The target is a putative PIN-family toxin from a Bacillota toxin-antitoxin system. The site combines a helix near its C-terminus with neighboring strands and loops, offering both hydrophobic and charged side chains.

Target sequence: MRIMIDTNVLISAILFPGSSPTITLQKVIEKHNLVLCSHIIDEVHIVFERKFPEKIKNLERFLSKLSYELVYTPLDIEMNKYPQIRDNGDLPILVSAILADVDIIITGDKDFQSIEIEKPIVLTPREFLNIY

Starting binder, a nanobody: EVQLVESGGGLVQTGGSLRLSCTASGSLIRRSFMGWYRQVPGTQYELVAGILPYGATDYEDSVKGRFTISRDNAKNTLYLQMNSLKPEDTGMYYCAGLRRGEGELSWGQGTQVTVSS

Modelled complex:
């Protein structure tokens, strides 16, 4: 399976070793194929620069060792081509996942949980770990 | 609540074939992750084969190329075709499904598969 993990799950996996997000990320890398979009990478950098500036070098080391497929988020998104979501800030991740044809998005975000699409499948970290 | 009923288990010789069936509640088979799990004695359940609502499949490495998961949406039935069976495939096989947002798998009662040497 090609699996995209959202920004918050990825940040949690980096910051809290042994946590549920870390276990989720490890299983995706070991048994599946991790996909990240450029929007997610940018958001992770923004959060670390703002909240954890002392950990920027740790972030860069983590990302350099992480096995993932990078896909590029479109700069101009035609909103009417895609399912409606309550928070337009989540649209770049959804669009990137659809265009990259990923199988699964892992997120705890309720806005993602409410959209009606056939592919990708949206799972929480808990749901993913219950399946796999 | 989802109701899942398995059938098709039994005793077969090494190299033989079995086809497991699982009948699920109405639209669940079309709208959920569905999978076949097995329990090896003394262990937790392991995912043998899974299928996503749009038809993408995933297999445990030891069964890849021998087992095929499929579904018939008109009959609300999930299948597992098991070919080239080995004694190591012996176990209790369970059908399970998850709708998005439910958090927990729904399980059938299981069907025994026994592969003789």
């Amino acid at each position: 399976m090609r699996i995209m993990i959202d920004t918050n799950v990825l940040i949690s996996a980096i910051l809290f070793p042994g946590s549920s997000p870390t276990i989720t990320l490890q299983k995706v890398i070991e048994k599946h194929n991790l996909v990240l979009c450029s929007h997610i990478i940018d958001e992770v950098h923004i959060v670390f620069e703002r909240k954890f500036p002392e950990k920027i070098k740790n972030l860069e080391r983590f990302l350099s060792k992480l096995s993932y497929e990078l896909v590029y988020t479109p700069l101009d998104i035609e909103m009417n081509k895609y399912p409606q979501i309550r928070d337009n800030g989540d649209l770049p991740i959804l669009v990137s996942a659809i265009l990259a044809d990923v199988d699964i998005i892992i997120t705890g975000d309720k806005d993602f949980q409410s959209i009606e699409i056939e592919k990708p499948i949206v799972l929480t970290p808990r749901e993913f770990l219950n399946i796999y | 609540e989802v109701q899942l009923v398995e059938s098709g288990g039994g005793l077969v010789q090494t190299g033989g074939s079995l086809r497991l069936s699982c009948t699920a509640s109405g639209s669940l088979i079309r709208r959920s992750f569905m999978g076949w799990y097995r329990q090896v004695p003394g262990t937790q359940y392991e995912l043998v084969a899974g299928i996503l609502p749009y038809g993408a499949t995933d297999y445990e490495d030891s069964v890849k190329g021998r087992f095929t998961i499929s579904r018939d949406n008109a009959k609300n039935t999930l299948y597992l075709q098991m070919n080239s069976l080995k004694p190591e495939d012996t176990g209790m096989y369970y059908c399970a499904g998850l709708r998005r947002g439910e958090g927990e798998l729904s399980w059938g009662q299981g069907t025994q598969v026994t592969v003789s040497s």

Numbering runs sequentially along each chain, not by an antibody scheme. All structures and outcomes here are computed rather than measured. Each design mutates the incumbent, the best binder so far.

## Design 1: Y54K+G103Y

Quick pass on Y54K+G103Y: it seems to hurt predicted binding badly. In the starting binder, CDR2's Tyr54 hydrogen-bonds to target Asp103 and rests against Glu118, Lys119 and Ile121. In CDR3, the Gly103 backbone hydrogen-bonds to target Glu127 and Asn130. The variant cannot be placed reliably, so neither mutation can be singled out.

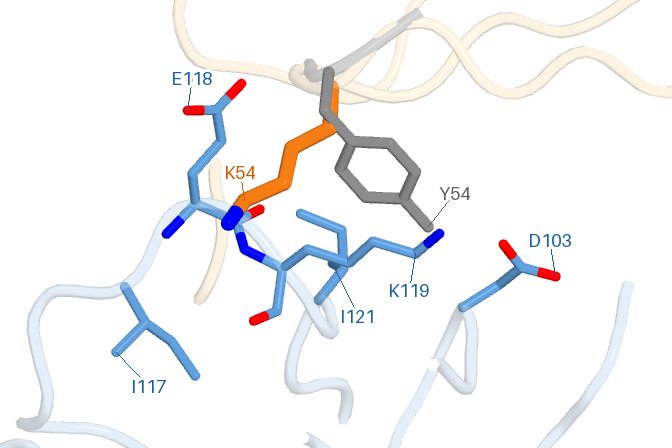
Y54K laid onto the earlier pose near target Asp103, Glu118, Lys119 and Ile121, with the old side chain gray, the new orange and target residues blue. Here and below, any dashes link polar atoms that lie close in one sampled model; the text goes by what most predictions agree on, which may be fewer bonds.

## Design 2: R100Q

So here's the deal with R100Q: it is predicted to bind about the same. CDR3's Arg100 hydrogen-bonds to the target backbone at Gln113 and Ile115 and touches Val122. Glutamine keeps none of this, suggesting those contacts add little. The incumbent stays.

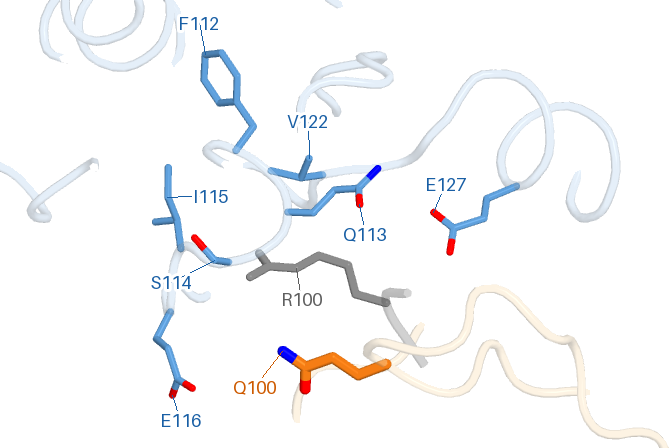
R100Q near target Gln113, Ile115 and Val122.

## Design 3: F33Y+G101Y

The predicted outcome of F33Y+G101Y is a loss. Either ring at CDR1 position 33 meets target Ile131. In CDR3, however, Tyr101 drops glycine's backbone hydrogen bond to target Glu127, and Leu98 leaves target Ile131. Either mutation could be responsible.

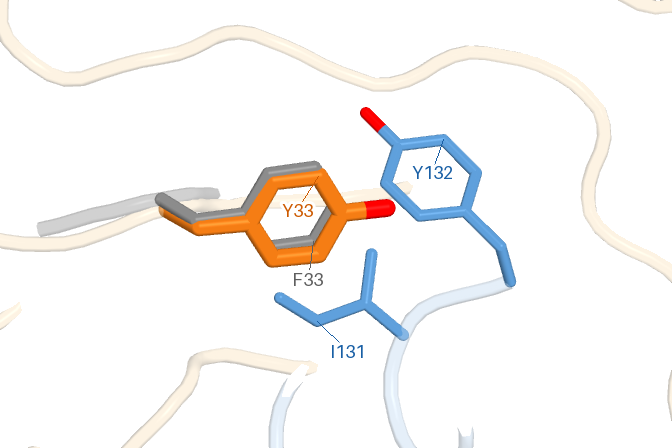
F33Y beside target Ile131 and Tyr132.

## Design 4: Y54S

With Y54S, predicted binding goes up. Serine gives up tyrosine's hydrogen bonds to target Asp103 and touches only Lys119, but binder Leu52 gains contact with target Asp103 and Ile104. Removing the bulky ring may let this leucine settle closer. This design becomes the incumbent.

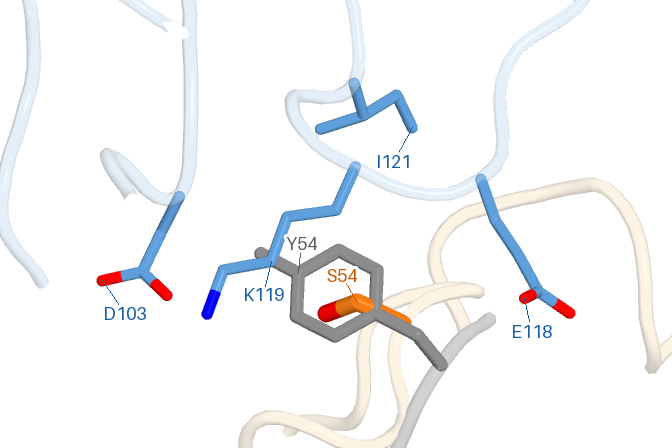
Y54S among target Asp103, Glu118, Lys119 and Ile121.

## Design 5: R99I+G103F

Modelled binding by R99I+G103F trails the incumbent's. In CDR3, Arg99 only grazes target Glu127, and isoleucine finds no lasting partner. Phe103 keeps the backbone hydrogen bond to target Asn130, but binder Gly101 loses its bond to target Glu127, perhaps because the loop shifts.

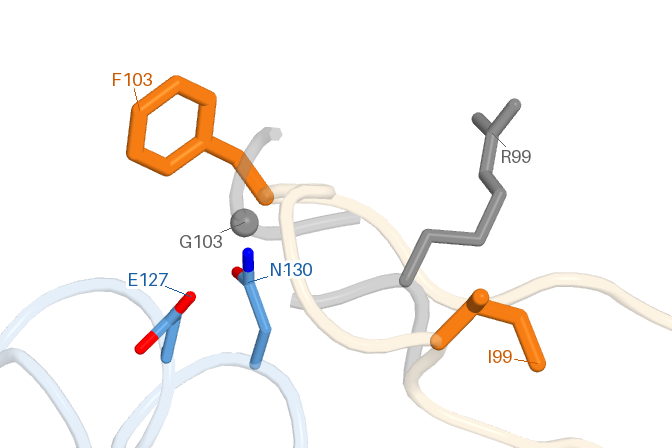
R99I+G103F near target Glu127 and Asn130.

## Design 6: R31K+E104Q

R31K+E104Q seems binding-neutral in the prediction, and the incumbent stays. Salt bridges vanish between CDR1's Arg31 and target Glu116, and between CDR3's Glu104 and target Arg126. Surface charge pairs often earn little because water competes for them, which may apply here.

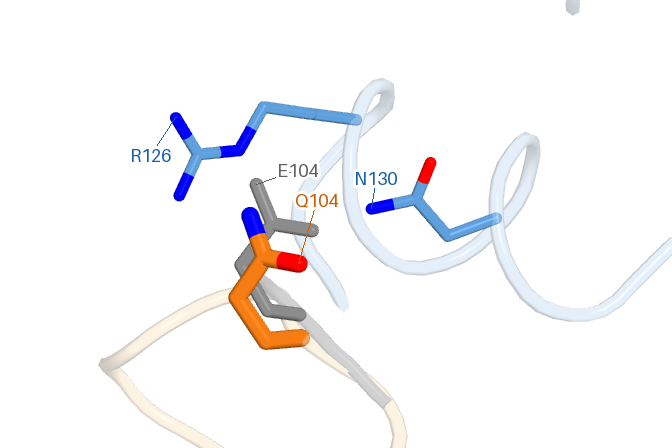
E104Q beside target Arg126 and Asn130.

## Design 7: L52P

The L52P variant is predicted to bind far worse. Binder Leu52 nestles among target Met1, Asp103, Ile104 and Ile121, and with proline no dependable binding arrangement emerges. Proline has less reach and restricts the backbone, so it may both empty this spot and distort CDR2.

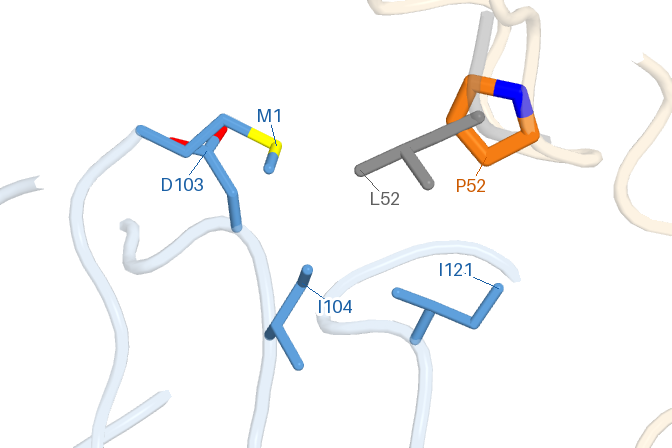
L52P with target Met1, Asp103, Ile104 and Ile121.

## Design 8: L105Q

For target engagement, L105Q is a computed loss. Both side chains at this CDR3 position merely brush target Asn130 and Ile131. Binder Glu104 loses its salt bridge to target Arg126, but design 6 tolerates that, so the contacts leave the drop unexplained.

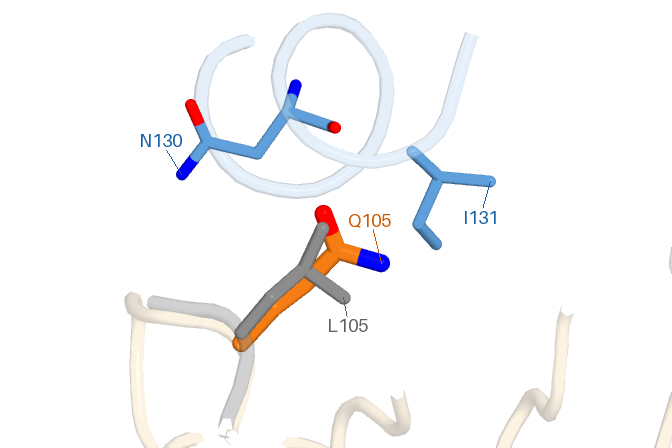
L105Q beside target Asn130 and Ile131.

## Design 9: P53I+E104D

What happens to predicted binding with P53I+E104D is that it rises. In CDR2, Ile53 trades proline's contact with target Ile121 for Glu118, while binder Ser32 picks up Ile121. The shorter Asp104 keeps the salt bridge to target Arg126 and adds a hydrogen bond to Asn130. Either change could help, and both carry forward.

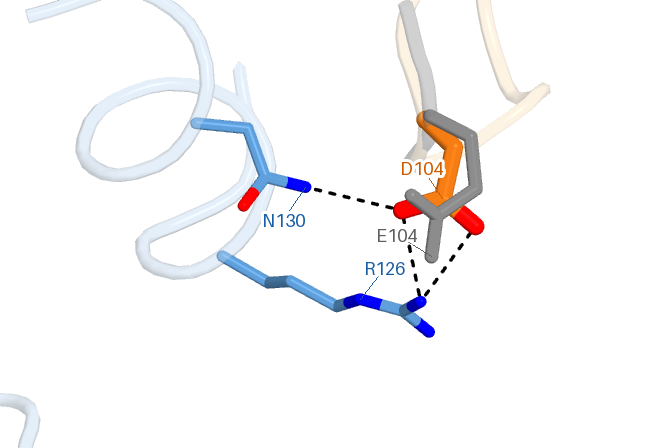
E104D beside target Arg126 and Asn130.

## Design 10: R31F+S32Q

Predicted binding by R31F+S32Q surpasses the incumbent's. In CDR1, neither Arg31 at this stage nor phenylalanine holds a target contact. Gln32 exchanges serine's contact with target Ile121 for glancing touches along Ile121, Val122 and Leu123. These contacts don't explain the gain. Both mutations are kept.

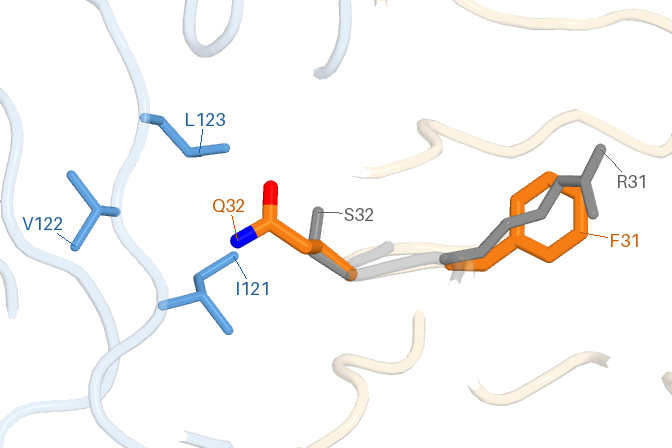
R31F+S32Q near target Ile121, Val122 and Leu123.

## Design 11: Q32Y+L52Y

Quick pass on Q32Y+L52Y: it seems to cut predicted binding sharply. Tyr32 leans on target Ile121, and Tyr52 hydrogen-bonds to target Tyr132 but loses leucine's contacts with Asp103 and Ile104. Binder Ile53, Ser54 and Ala56 also lose their partners, suggesting that the added bulk displaces CDR2.

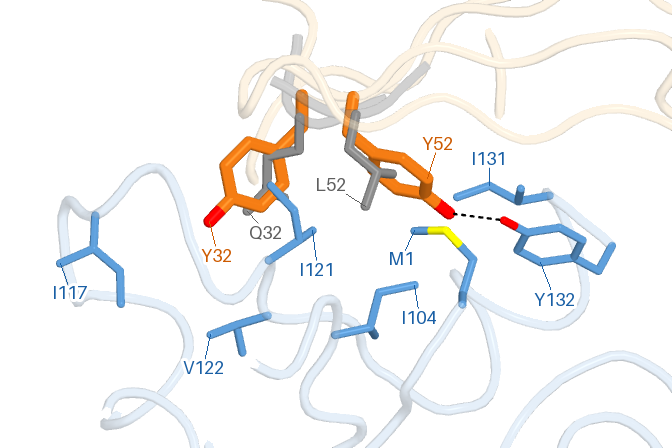
Q32Y+L52Y among target Met1, Ile104, Ile121 and Tyr132.

## Design 12: I53M+L105Y

Here's the deal with I53M+L105Y: it is expected to bind far worse. Met53 still meets target Glu118. Tyr105 keeps leucine's contact with target Ile131, hydrogen-bonds to its backbone and reaches Asn130. However, binder Gly103 loses its hydrogen bonds to target Glu127 and Asn130, and binder Asp104 its bond to Asn130. The ring may pry CDR3 off the helix.

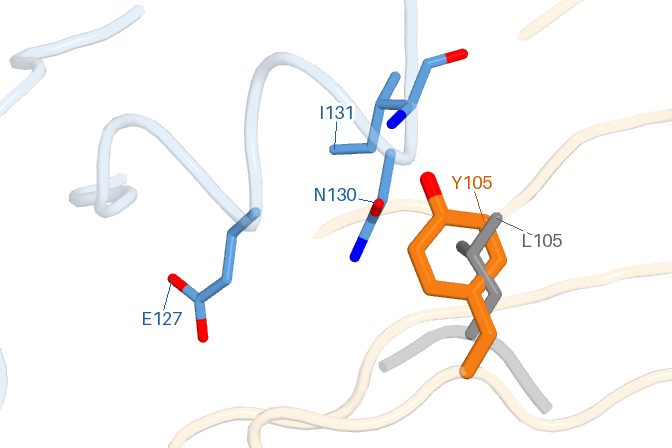
L105Y near target Glu127, Asn130 and Ile131.

## Design 13: I53K+A56W

The modelled outcome of I53K+A56W is a large loss. In CDR2, Lys53 meets target Ile121 instead of Glu118, forming no salt bridge. Trp56 touches target Met1 as alanine does, while binder Leu52 loses target Asp103. Crowding or the new charge could be the cause.

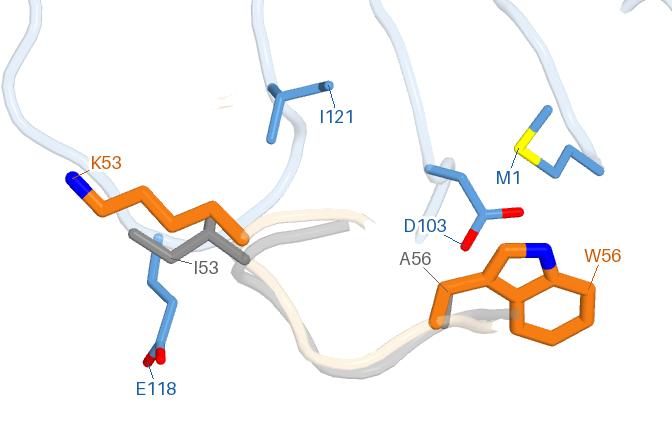
I53K+A56W among target Met1, Asp103, Glu118 and Ile121.

## Design 14: L52R+D58S

With L52R+D58S, predicted binding falls steeply. Arg52 gains a salt bridge to target Asp103 but abandons Met1 and Ile104. Ser58 only skims target Tyr132, whereas aspartate lies against Met1, and binder Ala56 loses Met1 too. The charge pair apparently cannot replace the lost packing.

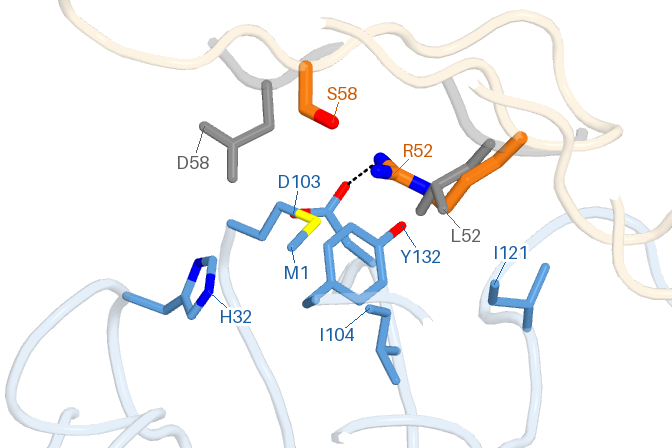
L52R+D58S among target Met1, Asp103, Ile104, Ile121 and Tyr132.

## Design 15: Q32L

Computed binding by Q32L resembles the incumbent's. Leucine sits against target Ile121, replacing glutamine's light touches on Ile121, Val122 and Leu123. Glutamine's polar tip therefore looks dispensable, but leucine offers no advantage and is not kept.

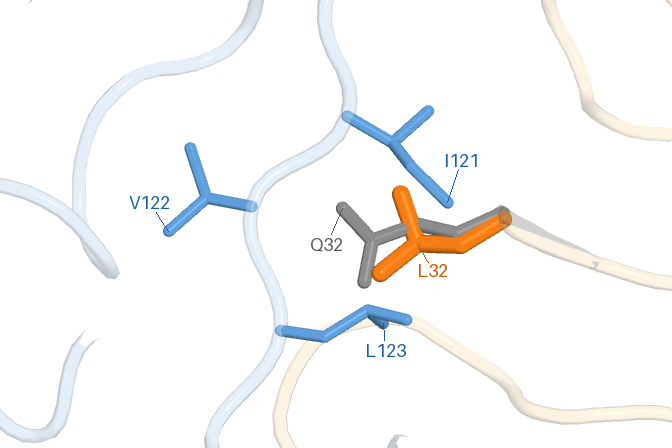
Q32L beside target Ile121, Val122 and Leu123.

## Design 16: D104E+L105F

D104E+L105F seems to hurt predicted binding. Glu104 loses aspartate's links to target Arg126 and Asn130. Phe105 touches target Asn130 as well as Ile131, but binder Gly103 loses its backbone hydrogen bonds to Glu127 and Asn130. This echoes design 12, though neither tests a ring at position 105 alone.

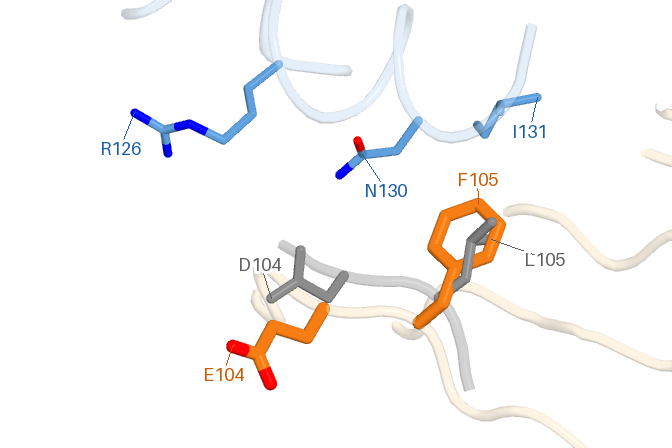
D104E+L105F near target Arg126, Asn130 and Ile131.

## Design 17: Q32M+I53P

The Q32M+I53P variant is predicted to bind worse. Met32 lacks even glutamine's faint contacts, and the restored Pro53 returns from target Glu118 to Ile121. Binder Arg100 regains target Gln113 and Val122 without making up the difference. This fits a benefit from Ile53 but does not isolate it.

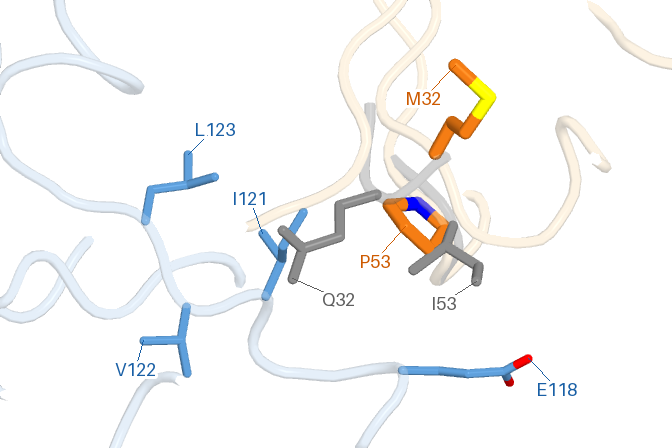
Q32M+I53P near target Glu118, Ile121, Val122 and Leu123.

## What this target wants

The best overall is design 10, which carries R31F+S32Q+P53I+Y54S+E104D and is predicted to bind far better than the start, with a confidently modelled interface.

Final sequence: EVQLVESGGGLVQTGGSLRLSCTASGSLIRFQFMGWYRQVPGTQYELVAGILISGATDYEDSVKGRFTISRDNAKNTLYLQMNSLKPEDTGMYYCAGLRRGEGDLSWGQGTQVTVSS

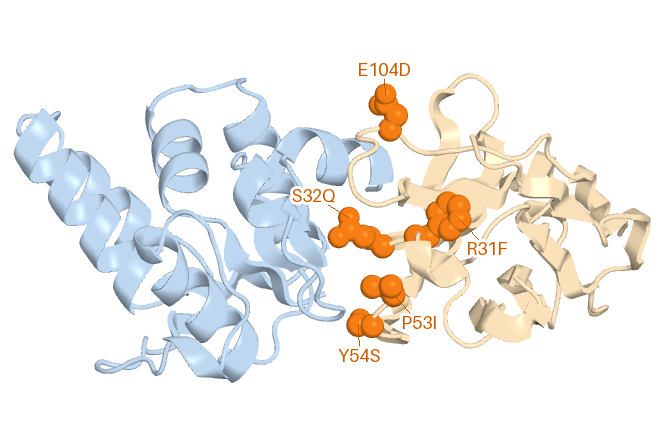
The final complex, with the target pale blue, the binder pale orange and side chains that differ from the start as orange spheres.

The predictions favor a snug CDR2 built around Leu52, which spans target Met1, Asp103, Ile104 and Ile121. Every design replacing it, whether with proline, tyrosine or arginine, fares far worse. Beside it they favor a small serine at 54, the only gain traced to a single mutation. The best binder also sets Ile53 against target Glu118, and Ala56 and Asp58 against target Met1.

Along the target helix, the predictions favor Gly103 for backbone hydrogen bonds, the short acidic Asp104 facing target Arg126 and Asn130, and the aliphatic Leu105 on target Ile131. Binder Phe33 and framework Tyr37 also engage Ile131, and framework Leu47 meets target Tyr132, though those framework positions go untested. Binder positions 32 and 100 tolerate some change.

The predictions argue against glutamine at binder position 105 and, less certainly because the mutations come in pairs, against aromatic rings at 56, 101, 103 or 105. A new hydrogen bond or salt bridge does not appear to pay when it costs CDR2 its packing or CDR3 its backbone hold on the helix.